Researcher: The site on bacterial large ribosomal subunit protein uL29 sets exposed phenylalanines among charged helical residues, beside a largely polar loop. An antibody Fv has to cover the greasy patch while accommodating the charges around it.

The target sequence is: MKANDFRDMTKSEIDHKVVSLKEELFSNRFKMTTGQIENSNLLKKLKRDIARGLTVLRETELVEKKKNG

The starting Fv is: VH: EVQLVQSGAEVKKPGASVKVSCKASGYTLTSHIIHWVRQAPGQGLEWIGGIDPLLDKAKYRQKFQGRVTMTADTSTSTVYMELSSLRSEDTAVYYCARLYVYDGDPDDDDNKPVWGQGTLVTVSS VL: DVQVTQSPSSLSASVGDRVTITCRSSQSVLNSYGKNMLSWYLHKPGKAPQLLIYEASNRASGVPDRFSGSGSGTDFTLTISSLQPEDFATYYCMQYYGLPLTFGQGTKVEIK

In silico complex, binder last:
């Protein structure tokens, strides 16, 4: 997902998407430990998507703070 | 140098809890699952569970489910294992470990297995 | 759960001897990518466990050539081709095919 994909979401939608991505990452990180998955690119993609979502979430919070202050 | 450094030995009474710390240095704590393994006197090694420090989420061996809690504090690069309702059979050396992951070269620092020095927990009346 | 069982529980040997230790899992640890999720560890009193062999047959970095692993599926062997004084230790196999991770009961190697 690109950063603009997250910017089209509400704060609540971003939170839910990030939670979903974290659950997927958790499952796959343990699968890597037990040799059930070889594709480290999936883990990199999931980490990147989570980071992008959290960055957009922080941007949204900063804009709200500036608007209120 | 990649290291896992554990807290010191503990003496506890039956029914108490113990919380063992495991501090990572030389790498980013959140890059690997941290596993906990114990060895009771005269016994072999036993896996307790593992924590994902990135997500602060854990999986536990069923035998310990309900008595063990693993947490992570990324600000101090430390994971914790807390074992409650202690019994004499919980007397053991407890290790934290970063284990070899399947999709890696163990010569790569990201894949090198690392063990803590161990923490003796003694449960006695 | 996957259980692993080692044999023997202990042995005595002289420096220079060939030593073999076996590990049997209760089900195959061969994953869908053709890799055996089995490791061998060395453990000395007062020290943390040390990885010797991963994926059944791959020697970890810095591990001497006298250590070798073999086997597939359910039956695995650790071989020390010429036992040295520093090899006096307890050896464990560990399966990491699935959770819980499980260890063999250990094989204590004593130097005669």
């Amino acid at each position: 997902m690109k950063a603009n994909d997250f910017r089209d979401m509400t704060k609540s939608e971003i939170d839910h998407k990030v939670v979903s991505l974290k659950e997927e990452l958790f499952s796959n990180r343990f699968k890597m430990t037990t040799g059930q998955i070889e594709n480290s690119n999936l883990l990199k993609k999931l980490k990147r998507d989570i980071a992008r979502g959290l960055t957009v979430l922080r941007e949204t919070e900063l804009v709200e703070k500036k608007k209120n202050g | 140098e990649v290291q896992l450094v554990q807290s010191g030995a503990e003496v506890k009474k039956p029914g108490a809890s113990v919380k063992v710390s495991c501090k990572a240095s030389g790498y980013t704590l959140t890059s690997h699952i941290i596993h906990w393994v114990r060895q009771a006197p005269g016994q072999g090694l036993e896996w307790i569970g593992g924590i994902d420090p990135l997500l602060d989420k854990a999986k536990y061996r069923q035998k310990f489910q309900g008595r063990v809690t693993m947490t992570a504090d990324t600000s101090t690069s430390t994971v914790y294992m807390e074992l409650s309702s202690l019994r004499s059979e919980d007397t053991a050396v407890y290790y934290c470990a970063r284990l070899y992951v399947y999709d890696g070269d163990p010569d790569d620092d990201d894949n090198k297995p690392v063990w803590g020095q161990g923490t003796l927990v003694t449960v006695s009346s | 759960d996957v259980q692993v069982t080692q044999s023997p529980s202990s042995l005595s040997a002289s420096v220079g001897d060939r030593v073999t230790i076996t590990c049997r899992s209760s089900q195959s640890v061969l994953n869908s990518y053709g890799k055996n999720m089995l490791s061998w560890y060395l453990h000395k009193p007062g020290k943390a466990p040390q990885l010797l062999i991963y994926e059944a047959s791959n020697r970890a970095s810095g591990v001497p050539d006298r250590f070798s692993g073999s086997g597939s599926g359910t039956d695995f062997t650790l071989t020390i081709s010429s036992l040295q004084p520093e090899d006096f230790a307890t050896y464990y196999c560990m399966q990491y095919y699935g959770l819980p991770l499980t260890f063999g009961q250990g094989t204590k190697v004593e130097i005669k």

Modeller: All structures and effects here come from computation, not experiment. H: and L: mark the binder's heavy and light chains, numbered sequentially rather than by an antibody scheme; unprefixed residues are the target's. Initially, CDR-H1 and CDR-H2 cover Phe26, Arg29 and Phe30, while CDR-H3 and the light chain meet the helix end and the following loop.

Researcher: What is the net effect of H:Thr30Trp with H:Ile33Phe?

Modeller: A predicted loss in binding. H:Thr30 hydrogen-bonds to Arg29 through its backbone, and H:Ile33 rests against Arg29 and Phe30. The bulkier rings may crowd the helix, but the variant cannot be placed reliably. The start remains the working design.

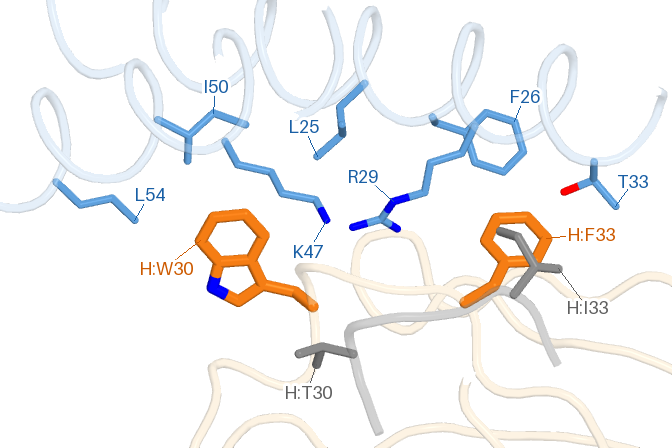
H:Ile33Phe and H:Thr30Trp near Phe26, Arg29 and Thr33, with old side chains gray, new ones orange and target residues blue. In every panel, a dashed line is a polar contact in that particular model; the text counts only contacts that most of the models share.

Researcher: Does H:Thr30Ser with H:Lys57Asp improve binding?

Modeller: No, predicted binding worsens, with no dependable pose. H:Lys57 forms a salt bridge with Glu23 and lies against Phe26. Aspartate would face that acid with a like charge, a plausible penalty, though the serine may contribute.

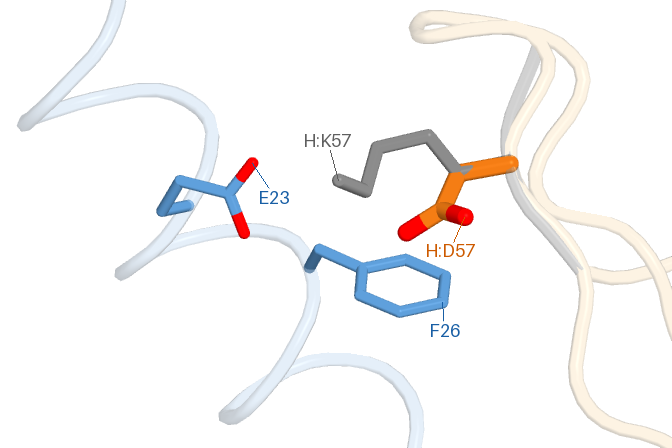
H:Lys57Asp laid onto the earlier pose, beside Glu23 and Phe26.

Researcher: I'm considering ordering H:Gly104Ser. Does it bind better or worse?

Modeller: Better, by prediction, and it becomes the working design. Neither residue touches the target steadily, so serine may act by restricting CDR-H3's flexibility. Nearby, H:Asp103 leaves Met32 and hydrogen-bonds to the Asn39 backbone, although it also approaches the negative Glu38. L:Met37 moves from Gly35 to Thr34.

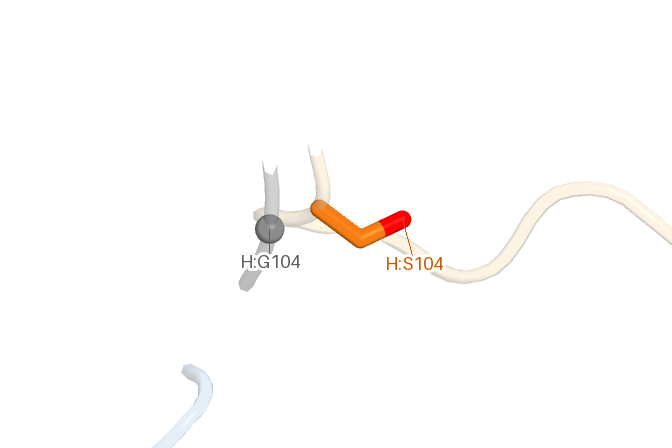
H:Gly104Ser, with no target residue close enough to draw.

Researcher: What is the net effect of H:His32Tyr, H:Asp52Gln and L:Tyr97Thr?

Modeller: A large predicted loss. H:Asp52 sits against Phe26 and pairs with Arg29, a salt bridge neutral glutamine cannot make. H:His32 only grazes Arg29, as L:Tyr97 does Thr34. Without a trustworthy pose, the blame stays shared.

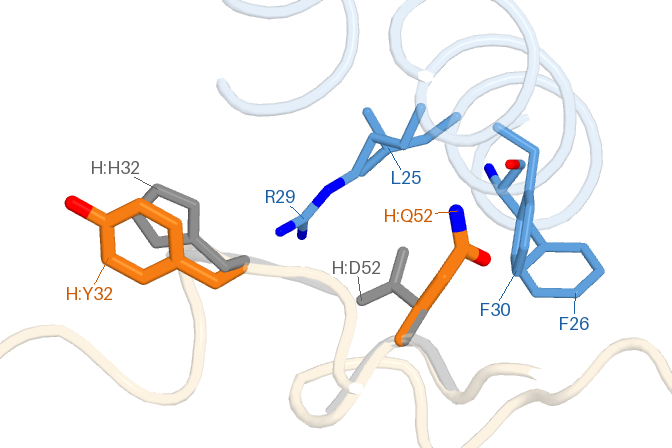
H:Asp52Gln and H:His32Tyr laid onto the earlier pose, near Leu25, Phe26, Arg29 and Phe30.

Researcher: Do H:Leu54Val, H:Lys59Asn and H:Asp103Ser improve binding?

Modeller: No, modelled binding is much worse, and the placement is uncertain. H:Lys59 lies across Phe26 and Phe30, which shorter asparagine probably covers poorly. The other changes could disturb H:Asp103's bond to Asn39 and H:Leu54's light touch on Leu25, Arg29 and Lys47.

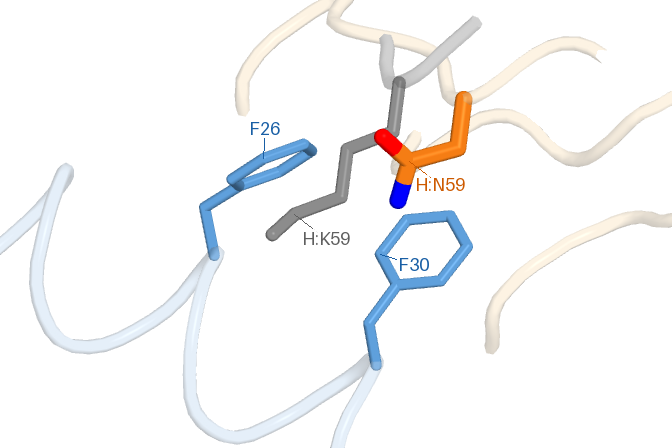
H:Lys59Asn beside Phe26 and Phe30.

Researcher: Would H:Ile33Trp with H:Asp103Lys bind better or worse?

Modeller: Worse; computed binding drops. Tryptophan contacts Phe26 and Phe30 instead of Arg29 and Phe30, and the pose shifts, costing H:Thr30 its bond to Arg29 and H:Lys59 its contact with Phe30. Lysine might seem suited to Glu38, yet finds no steady partner. New CDR-H3 contacts with Thr33 apparently don't compensate.

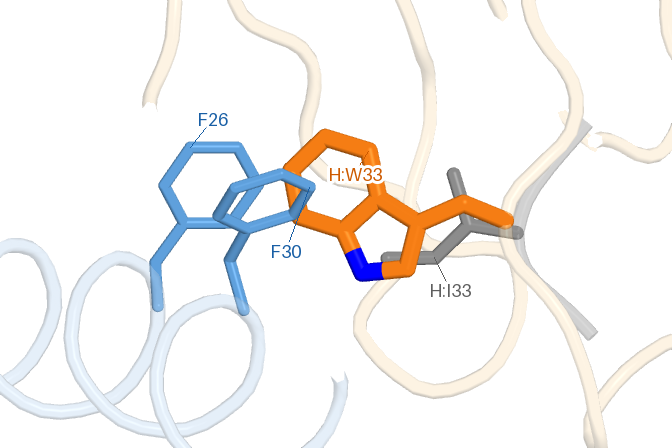
H:Ile33Trp near Phe26 and Phe30, with the old binder laid onto the new pose.

Researcher: What do H:His35Val and L:Tyr33Ser do overall?

Modeller: They weaken predicted binding. L:Tyr33 in CDR-L1 leans on Ile37 and Glu38, a surface serine is probably too small to cover, while H:His35 brushes Phe30 and Thr33. The new contacts are unresolved.

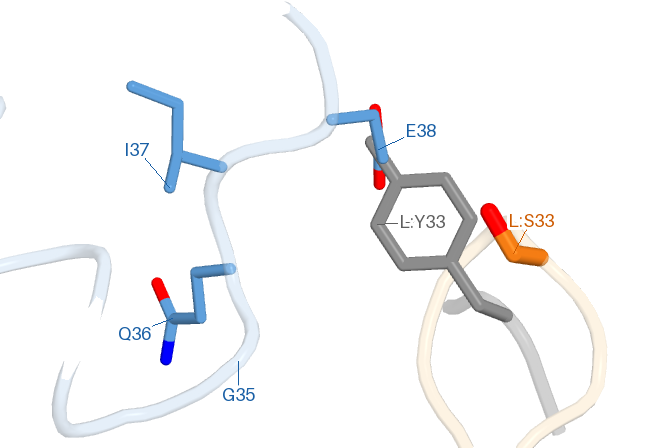
L:Tyr33Ser beside Gly35, Gln36, Ile37 and Glu38.

Researcher: Does combining H:Leu55Asp, H:Val101Asp and L:Tyr97Phe help?

Modeller: No, expected binding falls sharply, and no convincing pose emerges. H:Leu55 nestles against Lys22, Leu25 and Phe26, and H:Val101 against Met32. Burying carboxylates on those largely nonpolar surfaces is probably costly. L:Tyr97 only skims Thr34, but its change isn't isolated.

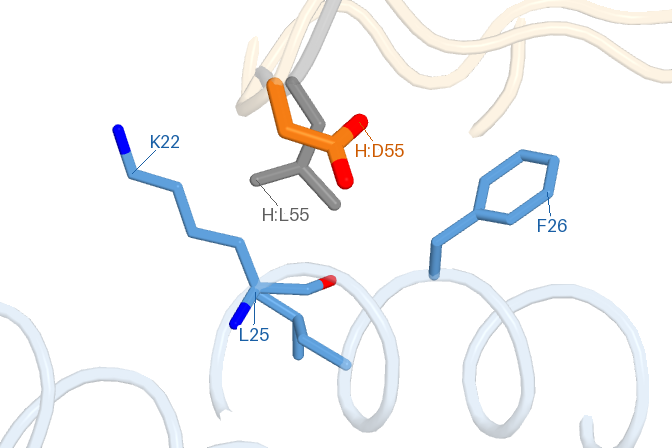
H:Leu55Asp beside Lys22, Leu25 and Phe26.

Researcher: If I order H:Leu55Val with L:Met37Glu, should I expect better or worse binding?

Modeller: Far worse, by prediction. Valine shortens the reach toward Lys22, Leu25 and Phe26, and glutamate puts a charge where methionine meets Thr34. Either could matter; the geometry is too uncertain to say.

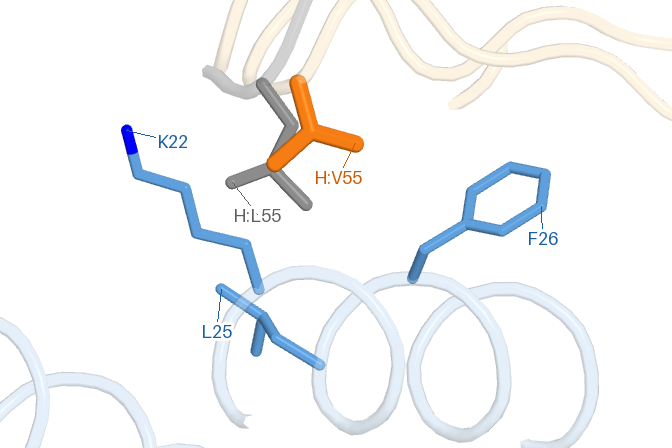
H:Leu55Val beside Lys22, Leu25 and Phe26.

Researcher: What is the net effect of H:Ile33Trp, L:Asn31Thr and L:Tyr33Asn?

Modeller: A large computed loss, without a settled pose. The light-chain changes may undo L:Asn31's hydrogen bond to the Gly35 backbone and L:Tyr33's cover of Ile37 and Glu38. Tryptophan also adds bulk where isoleucine meets Arg29 and Phe30.

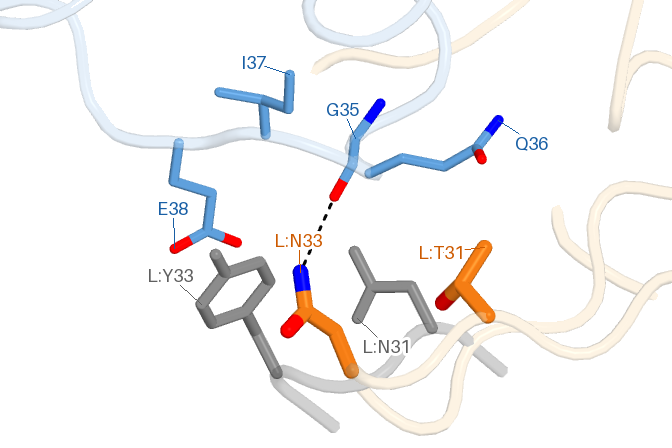
L:Tyr33Asn and L:Asn31Thr near Gly35, Gln36, Ile37 and Glu38.

Researcher: Do H:Asp52Ile, H:Lys57Arg and L:Gly98Ser improve binding?

Modeller: Yes, predicted binding improves, and all three enter the working design. Isoleucine gives up the Arg29 salt bridge but touches Phe26, Arg29 and Phe30. Arginine keeps the Phe26 contact and pairs with Glu23, which lysine no longer does in the preceding design. L:Ser98, like glycine, scarcely reaches Thr34.

Elsewhere, H:Asp103 trades its closeness to Glu38 for a salt bridge with Arg29, and H:Asp105 and H:Asp107 pair with Lys47. These gains may offset H:Thr30 releasing Arg29 and H:Val101 leaving Met32, but no single change can take the credit.

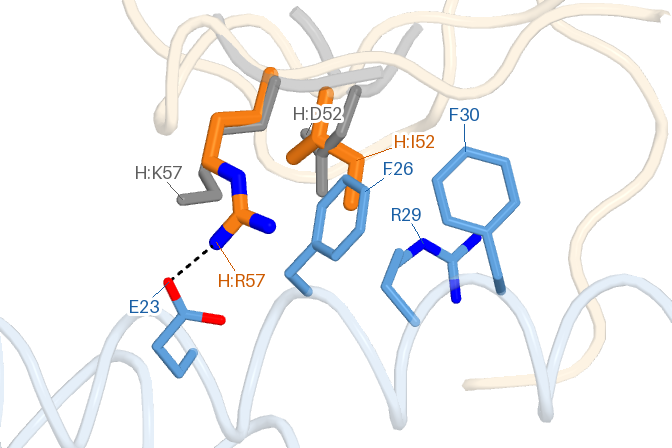
H:Asp52Ile and H:Lys57Arg near Glu23, Phe26, Arg29 and Phe30.

Researcher: Is L:Met37Leu better or worse than that design?

Modeller: Much worse; modelled binding drops steeply. Methionine rests on Thr34, whereas leucine only grazes Thr34 and Gly35. Both are hydrophobic, so methionine's longer, flexible shape may be what suits the helix end.

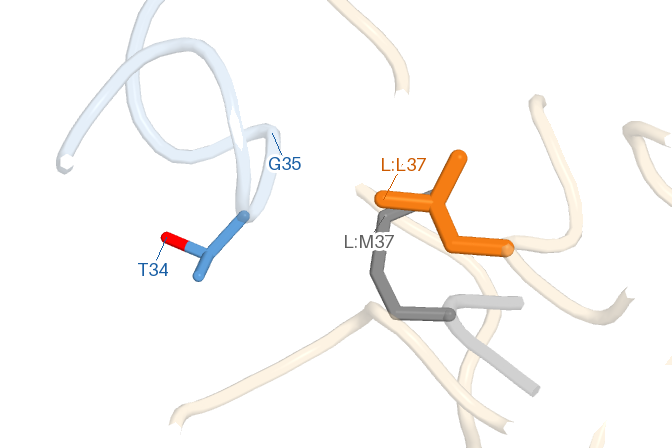
L:Met37Leu beside Thr34 and Gly35.

Researcher: What is the net effect of H:Leu55Phe alone?

Modeller: A large predicted loss. Leucine fits against Lys22, Leu25 and Phe26, while the phenylalanine variant has no reliable placement. I infer that this spot selects for shape as well as hydrophobicity.

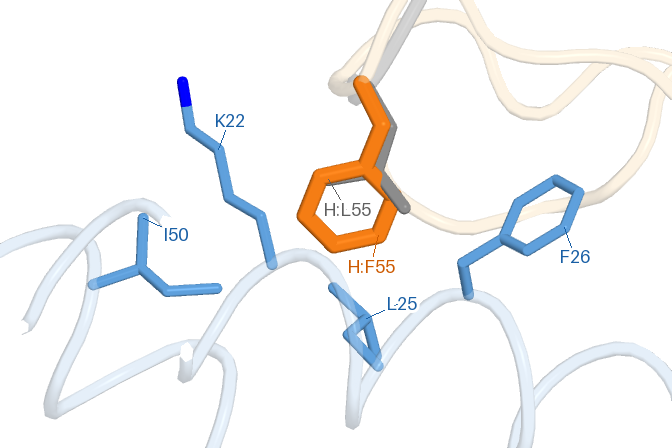
H:Leu55Phe laid onto the earlier pose, near Lys22, Leu25, Phe26 and Ile50.

Researcher: Does H:Ser104Asp improve binding?

Modeller: No, computed binding is far worse. Serine has no steady partner here, aspartate brushes Met32 and Ser40, and H:Ser31 even gains contacts with Leu25 and Arg29. The contacts don't explain the loss, though another charge in this acidic loop may be unfavorable.

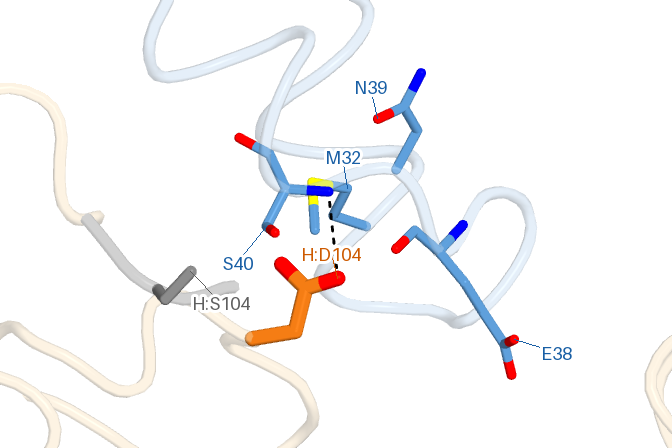
H:Ser104Asp near Met32, Glu38, Asn39 and Ser40, with the old binder laid onto the new pose.

Researcher: I'm weighing H:Ile52Asp with H:Pro106Ser. Better or worse?

Modeller: Better; predicted binding improves, and both are carried forward. The restored aspartate regains its Arg29 salt bridge, while H:Asp103 loses its own and H:Asp105 releases Lys47. H:Thr30 and H:Leu54 engage Arg29 as H:Ile33 leaves it, and H:Val101 returns to Met32. H:Pro106 skims Lys44; serine has no steady contact but may let CDR-H3 settle differently. The two effects can't be separated.

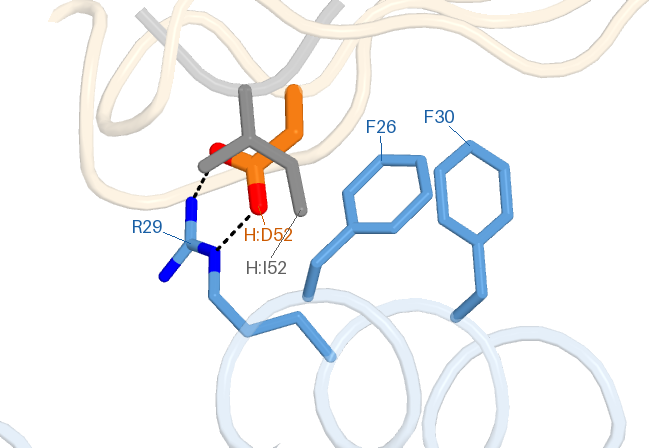
H:Ile52Asp beside Phe26, Arg29 and Phe30.

Researcher: What does H:Gly50Val do to binding overall?

Modeller: It brings a large predicted loss. This CDR-H2 glycine lies just within reach of Phe30, so a branched side chain may crowd that ring or neighboring binder residues. There is no credible pose to confirm it.

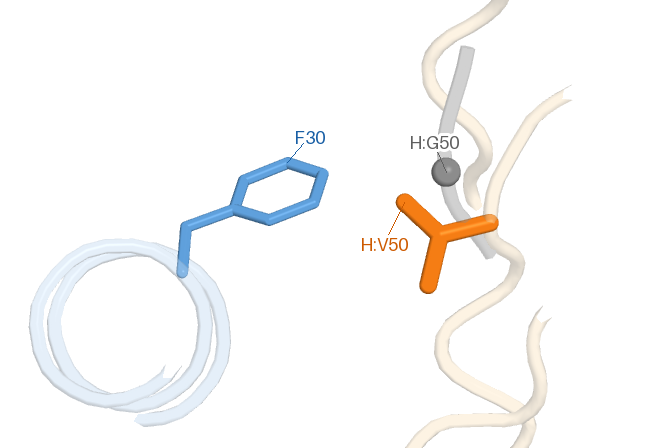
H:Gly50Val beside Phe30.

Researcher: Does H:Leu55Ile with L:Ser98Leu improve binding?

Modeller: No, it is predicted to be much worse. Isoleucine keeps Lys22 and Phe26 but loses Leu25, while H:Leu54 comes away from Arg29 and Lys47, and H:Ile33 from Thr33. L:Leu98 adds only a faint touch on Gln36 to that on Thr34. Altered branching may loosen CDR-H2, though either change could be responsible.

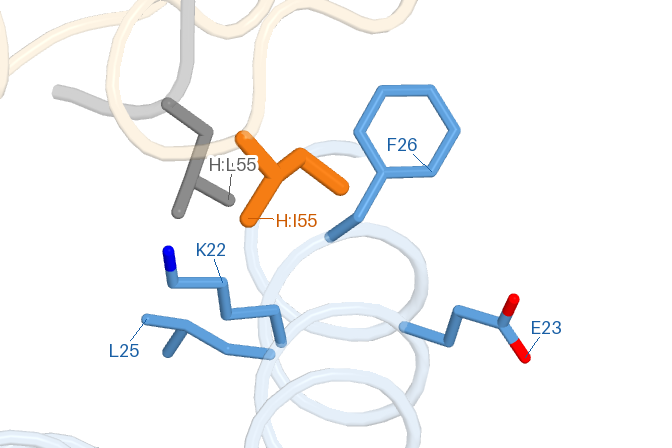
H:Leu55Ile near Lys22, Glu23, Leu25 and Phe26.

Researcher: Would H:Ser104Ala with H:Asp105Tyr bind better or worse?

Modeller: Neither; predicted binding is about the same, so the working design stays. H:Ser104 now hydrogen-bonds to the Glu38 backbone through both its backbone and its hydroxyl, and alanine keeps only the former. Tyrosine replaces a hydrogen bond to Asn41 with packing against Asn41 and Lys44. Some packing on Thr33 and Lys22 goes while H:Asp103 settles against Ser40, so the trades seem to cancel.

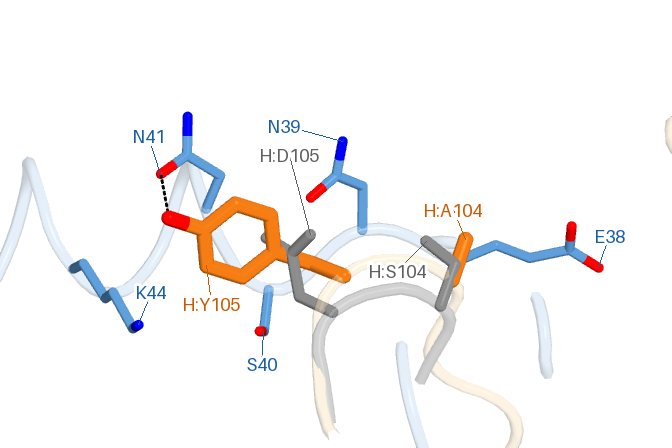
H:Asp105Tyr and H:Ser104Ala near Glu38, Ser40, Asn41 and Lys44.

Researcher: Which design is best overall?

Modeller: The one carrying H:Lys57Arg, H:Gly104Ser, H:Pro106Ser and L:Gly98Ser, with H:Asp52 restored. It is predicted to bind far better than the start, with moderate confidence in its interface.

Its sequence is: VH: EVQLVQSGAEVKKPGASVKVSCKASGYTLTSHIIHWVRQAPGQGLEWIGGIDPLLDRAKYRQKFQGRVTMTADTSTSTVYMELSSLRSEDTAVYYCARLYVYDSDSDDDDNKPVWGQGTLVTVSS VL: DVQVTQSPSSLSASVGDRVTITCRSSQSVLNSYGKNMLSWYLHKPGKAPQLLIYEASNRASGVPDRFSGSGSGTDFTLTISSLQPEDFATYYCMQYYSLPLTFGQGTKVEIK

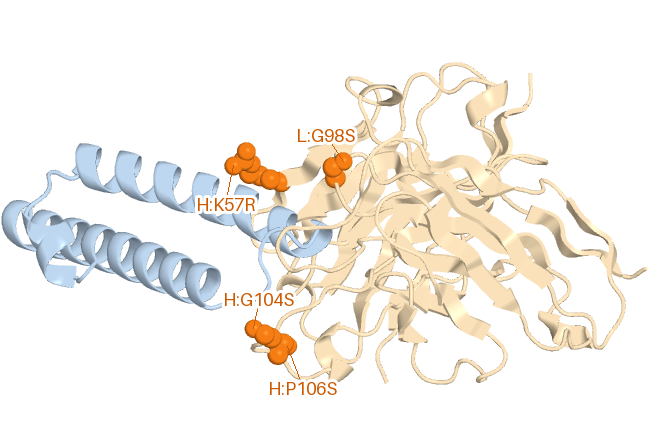
The final complex, with the target pale blue, the binder pale orange and side chains that differ from the start as orange spheres.

Researcher: What does this target want from a binder?

Modeller: The predictions favor closely fitted cover of Leu25, Phe26 and Phe30, supplied by H:Leu55, H:Ile33, L:Leu99 and the long side chain of H:Lys59, with tiny H:Gly50 alongside. Around that patch they favor complementary charges: H:Arg57 for Glu23 and an acid for Arg29. That acid is H:Asp52 in the best design, although H:Asp103 can take the role.

Along the target's loop, they favor hydrogen bonds to the backbone from L:Asn31, H:Asp103 and a small, uncharged residue such as H:Ser104, with L:Tyr33 and L:Lys35 against Glu38.

The clearest things to avoid, each predicted to be very costly alone, are H:Leu55Phe, H:Gly50Val, H:Ser104Asp and L:Met37Leu. Combined changes also argue, less directly, against aromatic replacements for H:Ile33, smaller ones for L:Tyr33, other substitutes for H:Leu55, and acids facing Glu23 or the nonpolar surfaces.